# Antibody mutations at the surface of a Hymenobacter BON domain-containing protein

Target, a BON domain-containing protein from Hymenobacter (possibly a single domain): MSTPTRPPPGSPLCPPQPDFALAERIRNRYFWSASLNNQEIEVLVEKGHATLTGTVETWLDREQATYAAYDAGASFVDNDLLISPDHGL

Starting antibody Fv, heavy and light variable domains: VH: QVQLQQSGPGLVKPSQTLSLTCAISGDSITNGLKSWNWIRQSPSRGLEWLGRILYMKIWINDYALSVKSRITINPDTSKNQFSLQLNSVTPEDTAVYYCARVNLELGGVFDIWGQGTLVTVSS VL: DIQMTQSPSSLSASVGDRVTITCRASQTINKLLAWYQQKPGKAPKLLIYAADTLQSGVPSRFSGSGSGTDFTLTISSLQPEDFATYYCQQNKNRWTFGQGTKVEIK

The site comprised a helical face of the target, from Trp59 to Tyr70, and a strand and loop from Phe76 to Pro85. Residues are numbered sequentially along each chain, not by an antibody scheme. All structures and binding changes were computed, not measured. Each variant was made from, and compared with, the best design so far.

## Light-chain R94S

Light-chain Arg94 formed salt bridges with target Asp78 and Asp80 and a hydrogen bond to the Asn79 backbone, although it lay near the like-charged Arg62. The serine variant was predicted to bind more weakly and was dropped. Ser94 only grazed target Trp59, suggesting that the lost bonds outweighed any relief from repulsion.

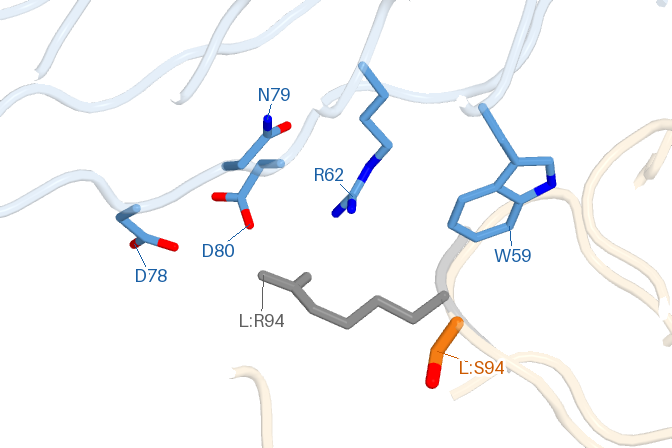
Light-chain R94S near target Trp59, Arg62, Asp78, Asn79 and Asp80, with the old side chain gray, the new one orange and the target blue. Dashes in these pictures mark polar contacts in a single prediction; a bond that most other predictions lack is treated as absent in the text.

## Light-chain N91Y+W95D

Light-chain Asn91 and Trp95 both lay against target Trp59, and Asn91 also made a backbone hydrogen bond with it. The calculation strongly disfavored the pair, which was discarded. No reliable binding geometry emerged. Replacing an aromatic neighbor of Trp59 with a charge may have been costly, but neither mutation was tested alone.

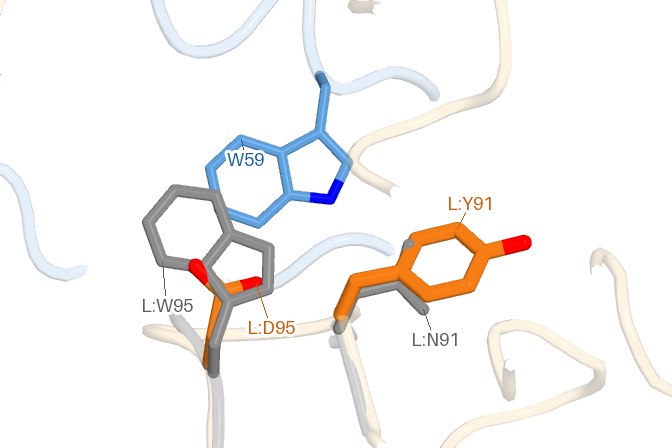
Light-chain N91Y+W95D beside target Trp59, laid onto the earlier design's pose.

## Light-chain R94N

Asparagine replaced light-chain Arg94, the partner of target Asp78, Asn79 and Asp80. The modelled interaction became much weaker, and arginine stayed. The complex could not be placed with confidence. Like serine, asparagine lacks arginine's charge and reach, though this does not explain the larger penalty.

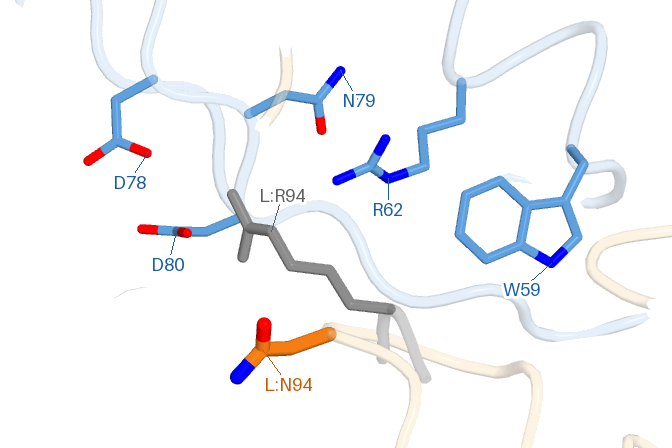
Light-chain R94N laid onto the earlier design's pose, near target Arg62, Asp78, Asn79 and Asp80.

## Heavy-chain L33Y+K57F+I58F

Heavy-chain Leu33 touched target Leu60, Lys57 touched target Tyr67, and Ile58 touched target Tyr67 and Tyr70. The variant was predicted to bind far more weakly and was set aside. Its position on the target was uncertain; three new rings may have crowded the helical face.

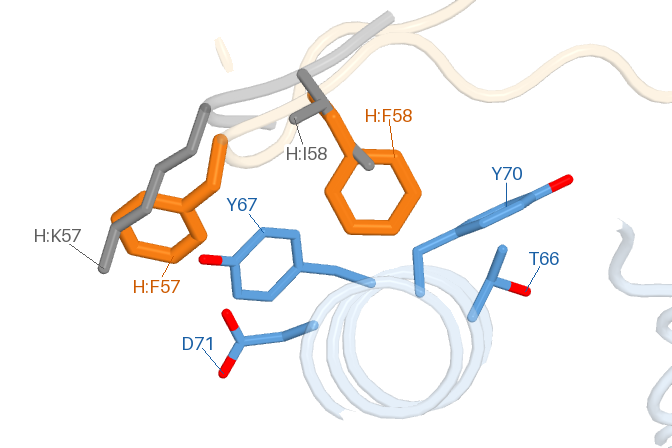
Heavy-chain K57F+I58F laid onto the earlier design's pose, near target Thr66, Tyr67, Tyr70 and Asp71.

## Heavy-chain L104F + light-chain N93K

Heavy-chain Leu104 rested against target Trp59 and Glu63, and light-chain Asn93 against target Leu82. The calculation favored this variant, which became the best design so far. Phe104 kept both contacts and also reached target Leu60, while Lys93 formed a salt bridge with target Asp80. Broader hydrophobic coverage, the new charge pair or both probably offset losses elsewhere, including the backbone hydrogen bond from heavy-chain Gly107 to target Trp59.

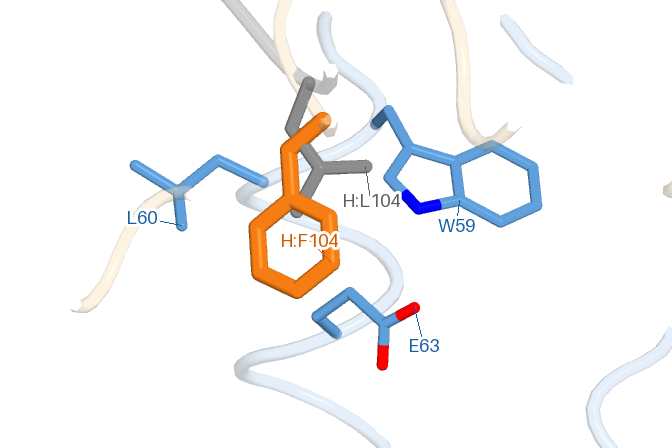
Heavy-chain L104F with target Trp59, Leu60 and Glu63.

## Heavy-chain G108P + light-chain Y49L

Heavy-chain Gly108 made only glancing contact with target Trp59, as did light-chain framework residue Tyr49 with target Leu89. Predicted binding was much weaker, and neither mutation was kept. No dependable complex was obtained. Proline may have distorted CDR-H3, although the framework mutation could also have contributed.

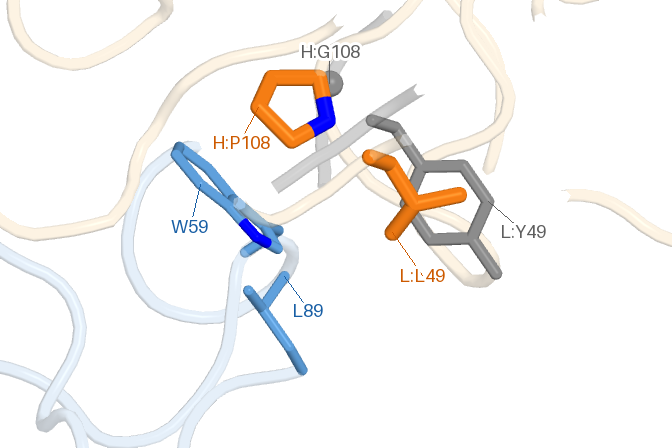
Heavy-chain G108P and light-chain Y49L with target Trp59 and Leu89.

## Heavy-chain G108M

Heavy-chain Gly108, at the edge of target Trp59, was next changed alone. Methionine was strongly disfavored by the calculation and was dropped. The binding mode was again unresolved. Both replacements were consistent with a need for glycine's small size or backbone freedom.

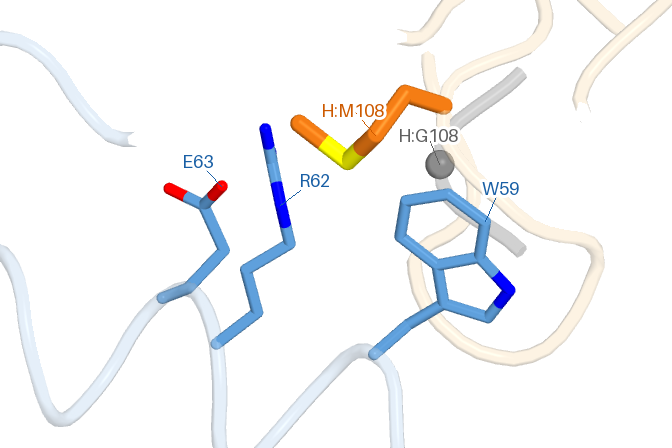
Heavy-chain G108M near target Trp59, Arg62 and Glu63.

## Light-chain R94I

In the best design so far, light-chain Arg94 touched target Phe76 and paired with Asp78. With isoleucine the modelled interaction weakened, so arginine was retained. Ile94 merely brushed target Trp59 and Arg62. Heavy-chain Asp62 gained a salt bridge with target Arg62 but also approached the like-charged Glu63. All three replacements of Arg94 pointed to the value of a long, positive side chain.

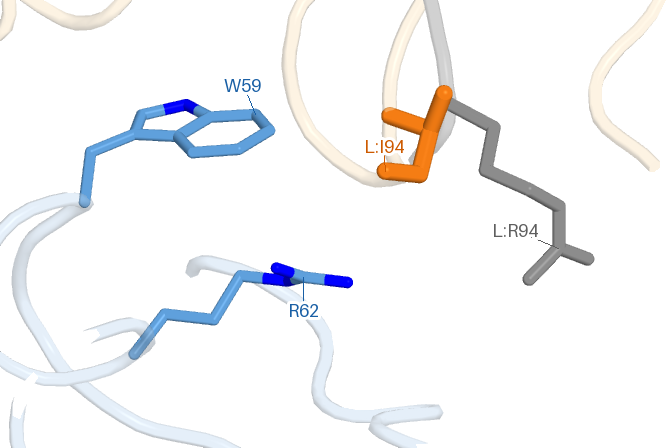
Light-chain R94I near target Trp59 and Arg62, with the old binder laid onto the new pose.

## Light-chain K31N

Light-chain Lys31, in CDR-L1, had no persistent contact with the target. The asparagine variant was predicted to bind more tightly and was carried forward. Asn31 only skimmed target Ile83, but light-chain Asn30 gained contact with target Leu82, and light-chain Lys92 a salt bridge with target Asp80. The benefit was therefore probably indirect.

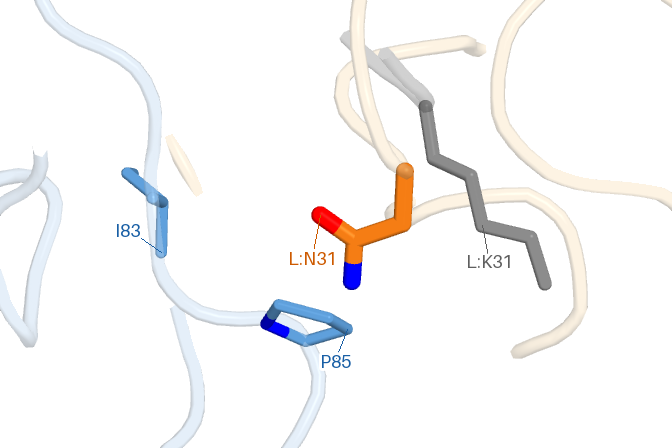
Light-chain K31N near target Ile83 and Pro85.

## Heavy-chain F104Y + light-chain L32W+N91Q

All three original residues touched target Trp59. Heavy-chain Phe104 also met target Glu63, light-chain Leu32 met target Ile83, and light-chain Asn91 made a backbone hydrogen bond with target Arg62. The calculation strongly disfavored the combination, which was discarded. It gave no trustworthy arrangement, perhaps because every mutation added bulk around Trp59.

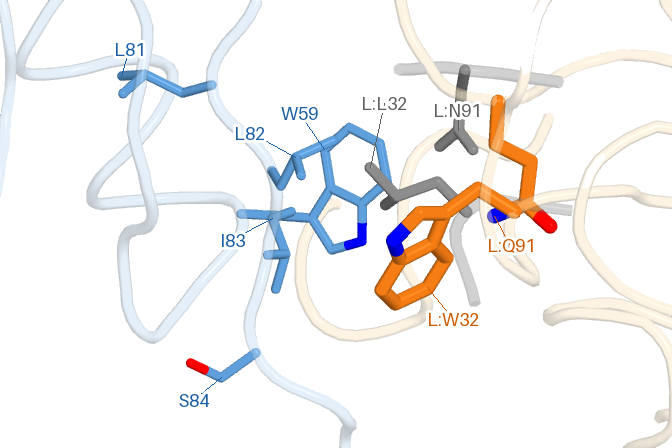
Light-chain L32W+N91Q near target Trp59 and the loop from Leu81 to Ser84.

## Heavy-chain M56I + light-chain L32D

Heavy-chain Met56 lay across target Glu63 and Tyr67, and light-chain Leu32 against target Trp59 and Ile83. The modelled interaction became far weaker, and both residues stayed. The complex was poorly defined. A charge among hydrophobic neighbors, or a branched side chain in place of flexible methionine, could have been responsible.

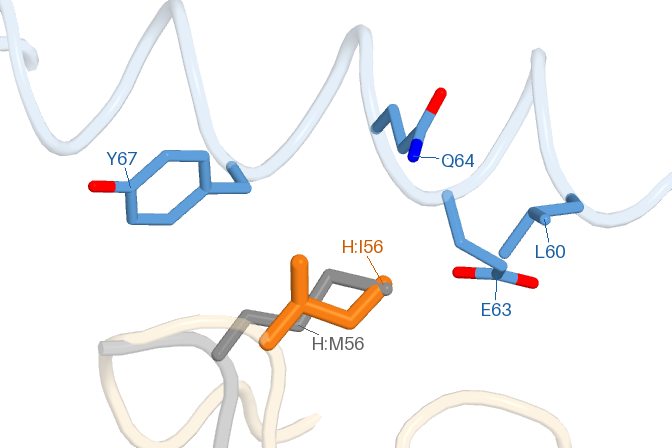
Heavy-chain M56I near target Leu60, Glu63, Gln64 and Tyr67.

## Heavy-chain L33A+R52Y + light-chain K92G

Heavy-chain Leu33 touched target Leu60, and heavy-chain Arg52 formed a salt bridge with target Glu63. Light-chain Lys92 contacted target Leu82, paired with Asp80 and made a backbone hydrogen bond with Arg62. The variant was predicted to bind more tightly and became the best design so far.

The antibody shifted on the target. Ala33 scarcely reached target Leu60, Tyr52 hydrogen-bonded to target Arg62 and Glu63, and Gly92 formed a backbone-to-backbone hydrogen bond with target Ile83. Heavy-chain Asp62 traded a hydrogen bond to target Tyr70 for a salt bridge with target Arg62. Neutral tyrosine may suit adjacent opposite charges, and the smaller residues may have allowed reseating, but their contributions were not separated.

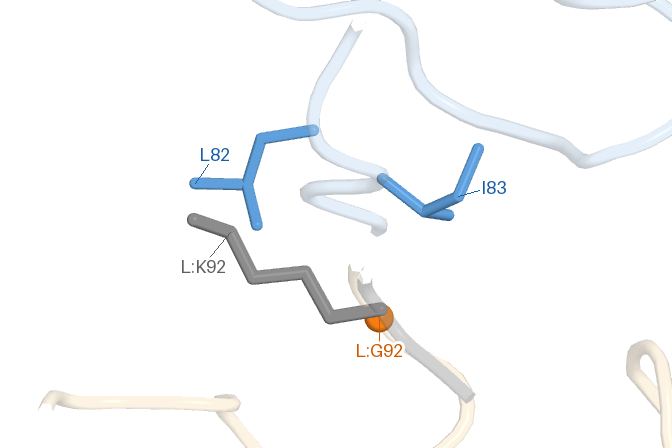
Light-chain K92G with target Leu82 and Ile83, the old binder laid onto the new pose.

## Heavy-chain G32I+G107Y + light-chain N91W

Heavy-chain Gly32 and Gly107 lightly touched target Leu60 and Trp59, respectively, and light-chain Asn91 made a backbone hydrogen bond with target Trp59. The variant was disfavored by the calculation and dropped. Ile32 found no steady partner, Tyr107 only grazed Trp59, and Trp91 kept the backbone bond. The extra bulk apparently added nothing, while light-chain Asn30 lost contact with target Pro85.

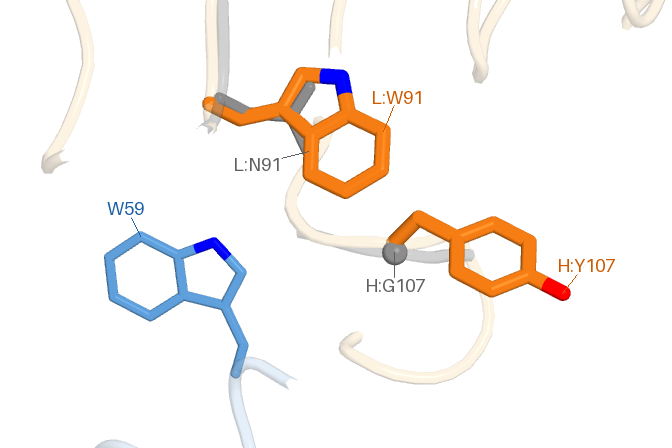
Light-chain N91W and heavy-chain G107Y around target Trp59.

## Light-chain I29V

Light-chain Ile29 made no lasting contact with the target. Predicted binding was essentially unchanged with valine, which was not adopted. Val29 also stayed clear of the target, and a new hydrogen bond from light-chain Asn30 to the target Ile83 backbone brought no evident benefit.

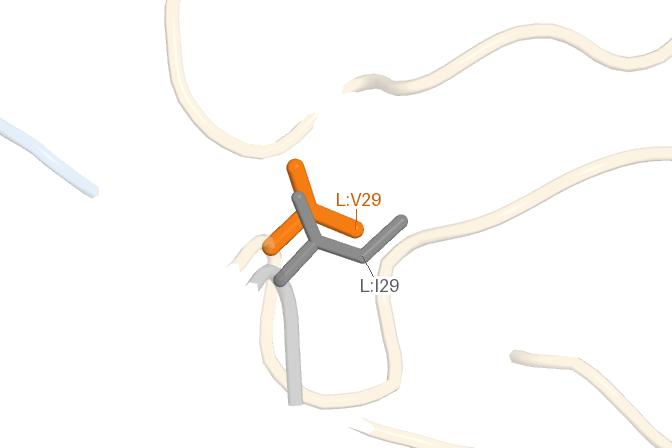
Light-chain I29V, with no target residue close enough to be drawn.

## Light-chain N30T

Light-chain Asn30 hydrogen-bonded to target Ser84 and touched Pro85. The modelled interaction stayed about the same, and asparagine was kept. Thr30 preserved the Pro85 contact without the hydrogen bond, suggesting that this bond contributed little.

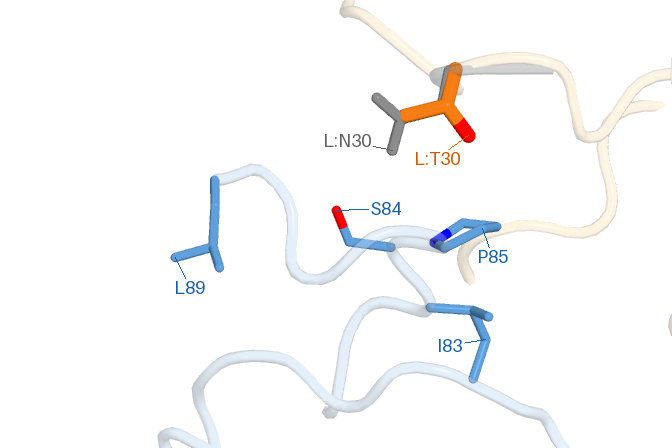
Light-chain N30T near target Ile83, Ser84, Pro85 and Leu89.

## Heavy-chain M56D + light-chain L32I+W95R

Heavy-chain Met56 covered target Glu63, Gln64 and Tyr67. Light-chain Leu32 touched target Ile83 and Pro85, and light-chain Trp95 touched target Trp59. The variant was predicted to bind much more weakly and was discarded. No convincing complex formed. Aspartate may have repelled Glu63, and arginine may have been a poor partner for Trp59, but neither effect was isolated.

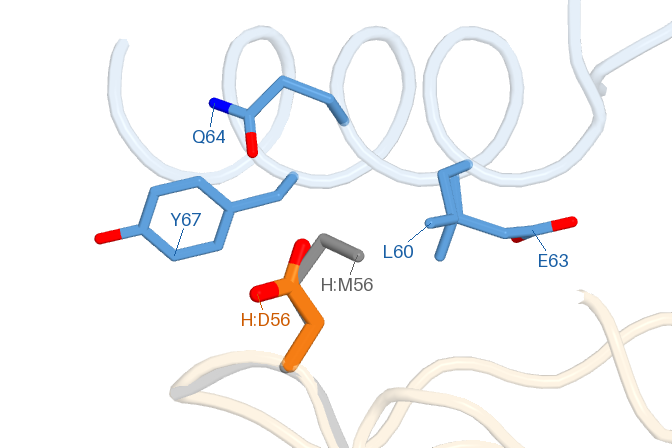
Heavy-chain M56D laid onto the earlier design's pose, near target Leu60, Glu63, Gln64 and Tyr67.

## Heavy-chain Y52T+K57I + light-chain N31V

Heavy-chain Tyr52 hydrogen-bonded to target Arg62 and Glu63, heavy-chain Lys57 lay against target Tyr67, and light-chain Asn31 brushed target Pro85. The modelled interaction weakened, and the mutations were not kept. Ile57 still touched Tyr67, whereas Thr52 and Val31 had no steady contacts. Threonine's shorter reach was a plausible cause, though the other mutations may have contributed.

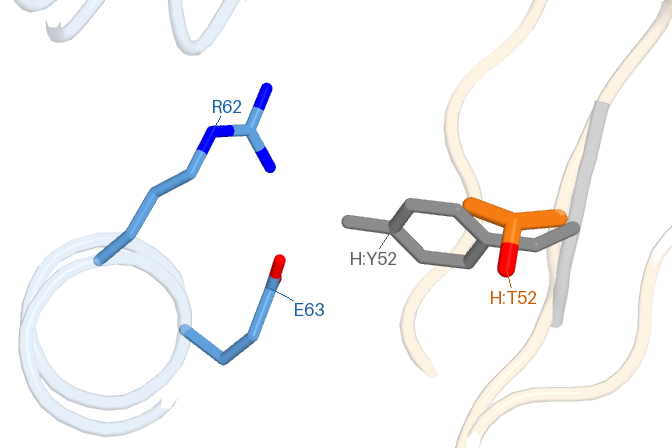
Heavy-chain Y52T near target Arg62 and Glu63.

## The final design and what the target favors

The best design overall carried heavy-chain L33A+R52Y+L104F and light-chain K31N+K92G+N93K. It had a confidently modelled interface and was predicted to bind far more tightly than the starting antibody.

Final sequence: VH: QVQLQQSGPGLVKPSQTLSLTCAISGDSITNGAKSWNWIRQSPSRGLEWLGYILYMKIWINDYALSVKSRITINPDTSKNQFSLQLNSVTPEDTAVYYCARVNFELGGVFDIWGQGTLVTVSS VL: DIQMTQSPSSLSASVGDRVTITCRASQTINNLLAWYQQKPGKAPKLLIYAADTLQSGVPSRFSGSGSGTDFTLTISSLQPEDFATYYCQQNGKRWTFGQGTKVEIK

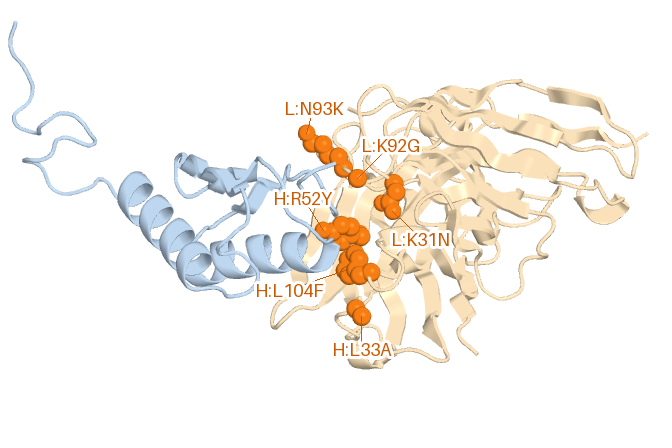
The final complex, with the target pale blue, the binder pale orange and side chains that differ from the start as orange spheres.

On the target's helical face, the predictions favored hydrophobic cover for Trp59 and Leu60, supplied by heavy-chain Phe104 and, at Trp59, light-chain Trp95. Target Arg62 and Glu63 suited a long, neutral hydrogen-bonding residue, heavy-chain Tyr52, with heavy-chain Asp62 countering the arginine. Heavy-chain Leu54, Met56, Lys57, Ile58 and Ile60 provided aliphatic surface along target Glu63 to Tyr70.

Along the strand and loop, the predictions favored positive side chains facing target Asp78 and Asp80: light-chain Arg94, the best-supported requirement, and Lys93. Light-chain Gly92 bonded to the target Ile83 backbone, Leu32 covered target Ile83 and Pro85, and asparagine was preferred to lysine at light-chain position 31. Light-chain positions 29 and 30 tolerated conservative mutations.

The calculations argued against replacing light-chain Arg94 or heavy-chain Gly108. They also disfavored enlarging light-chain Asn91, adding several rings at once, and putting charges in place of heavy-chain Met56 or light-chain Leu32 and Trp95, although that evidence came only from combined mutations.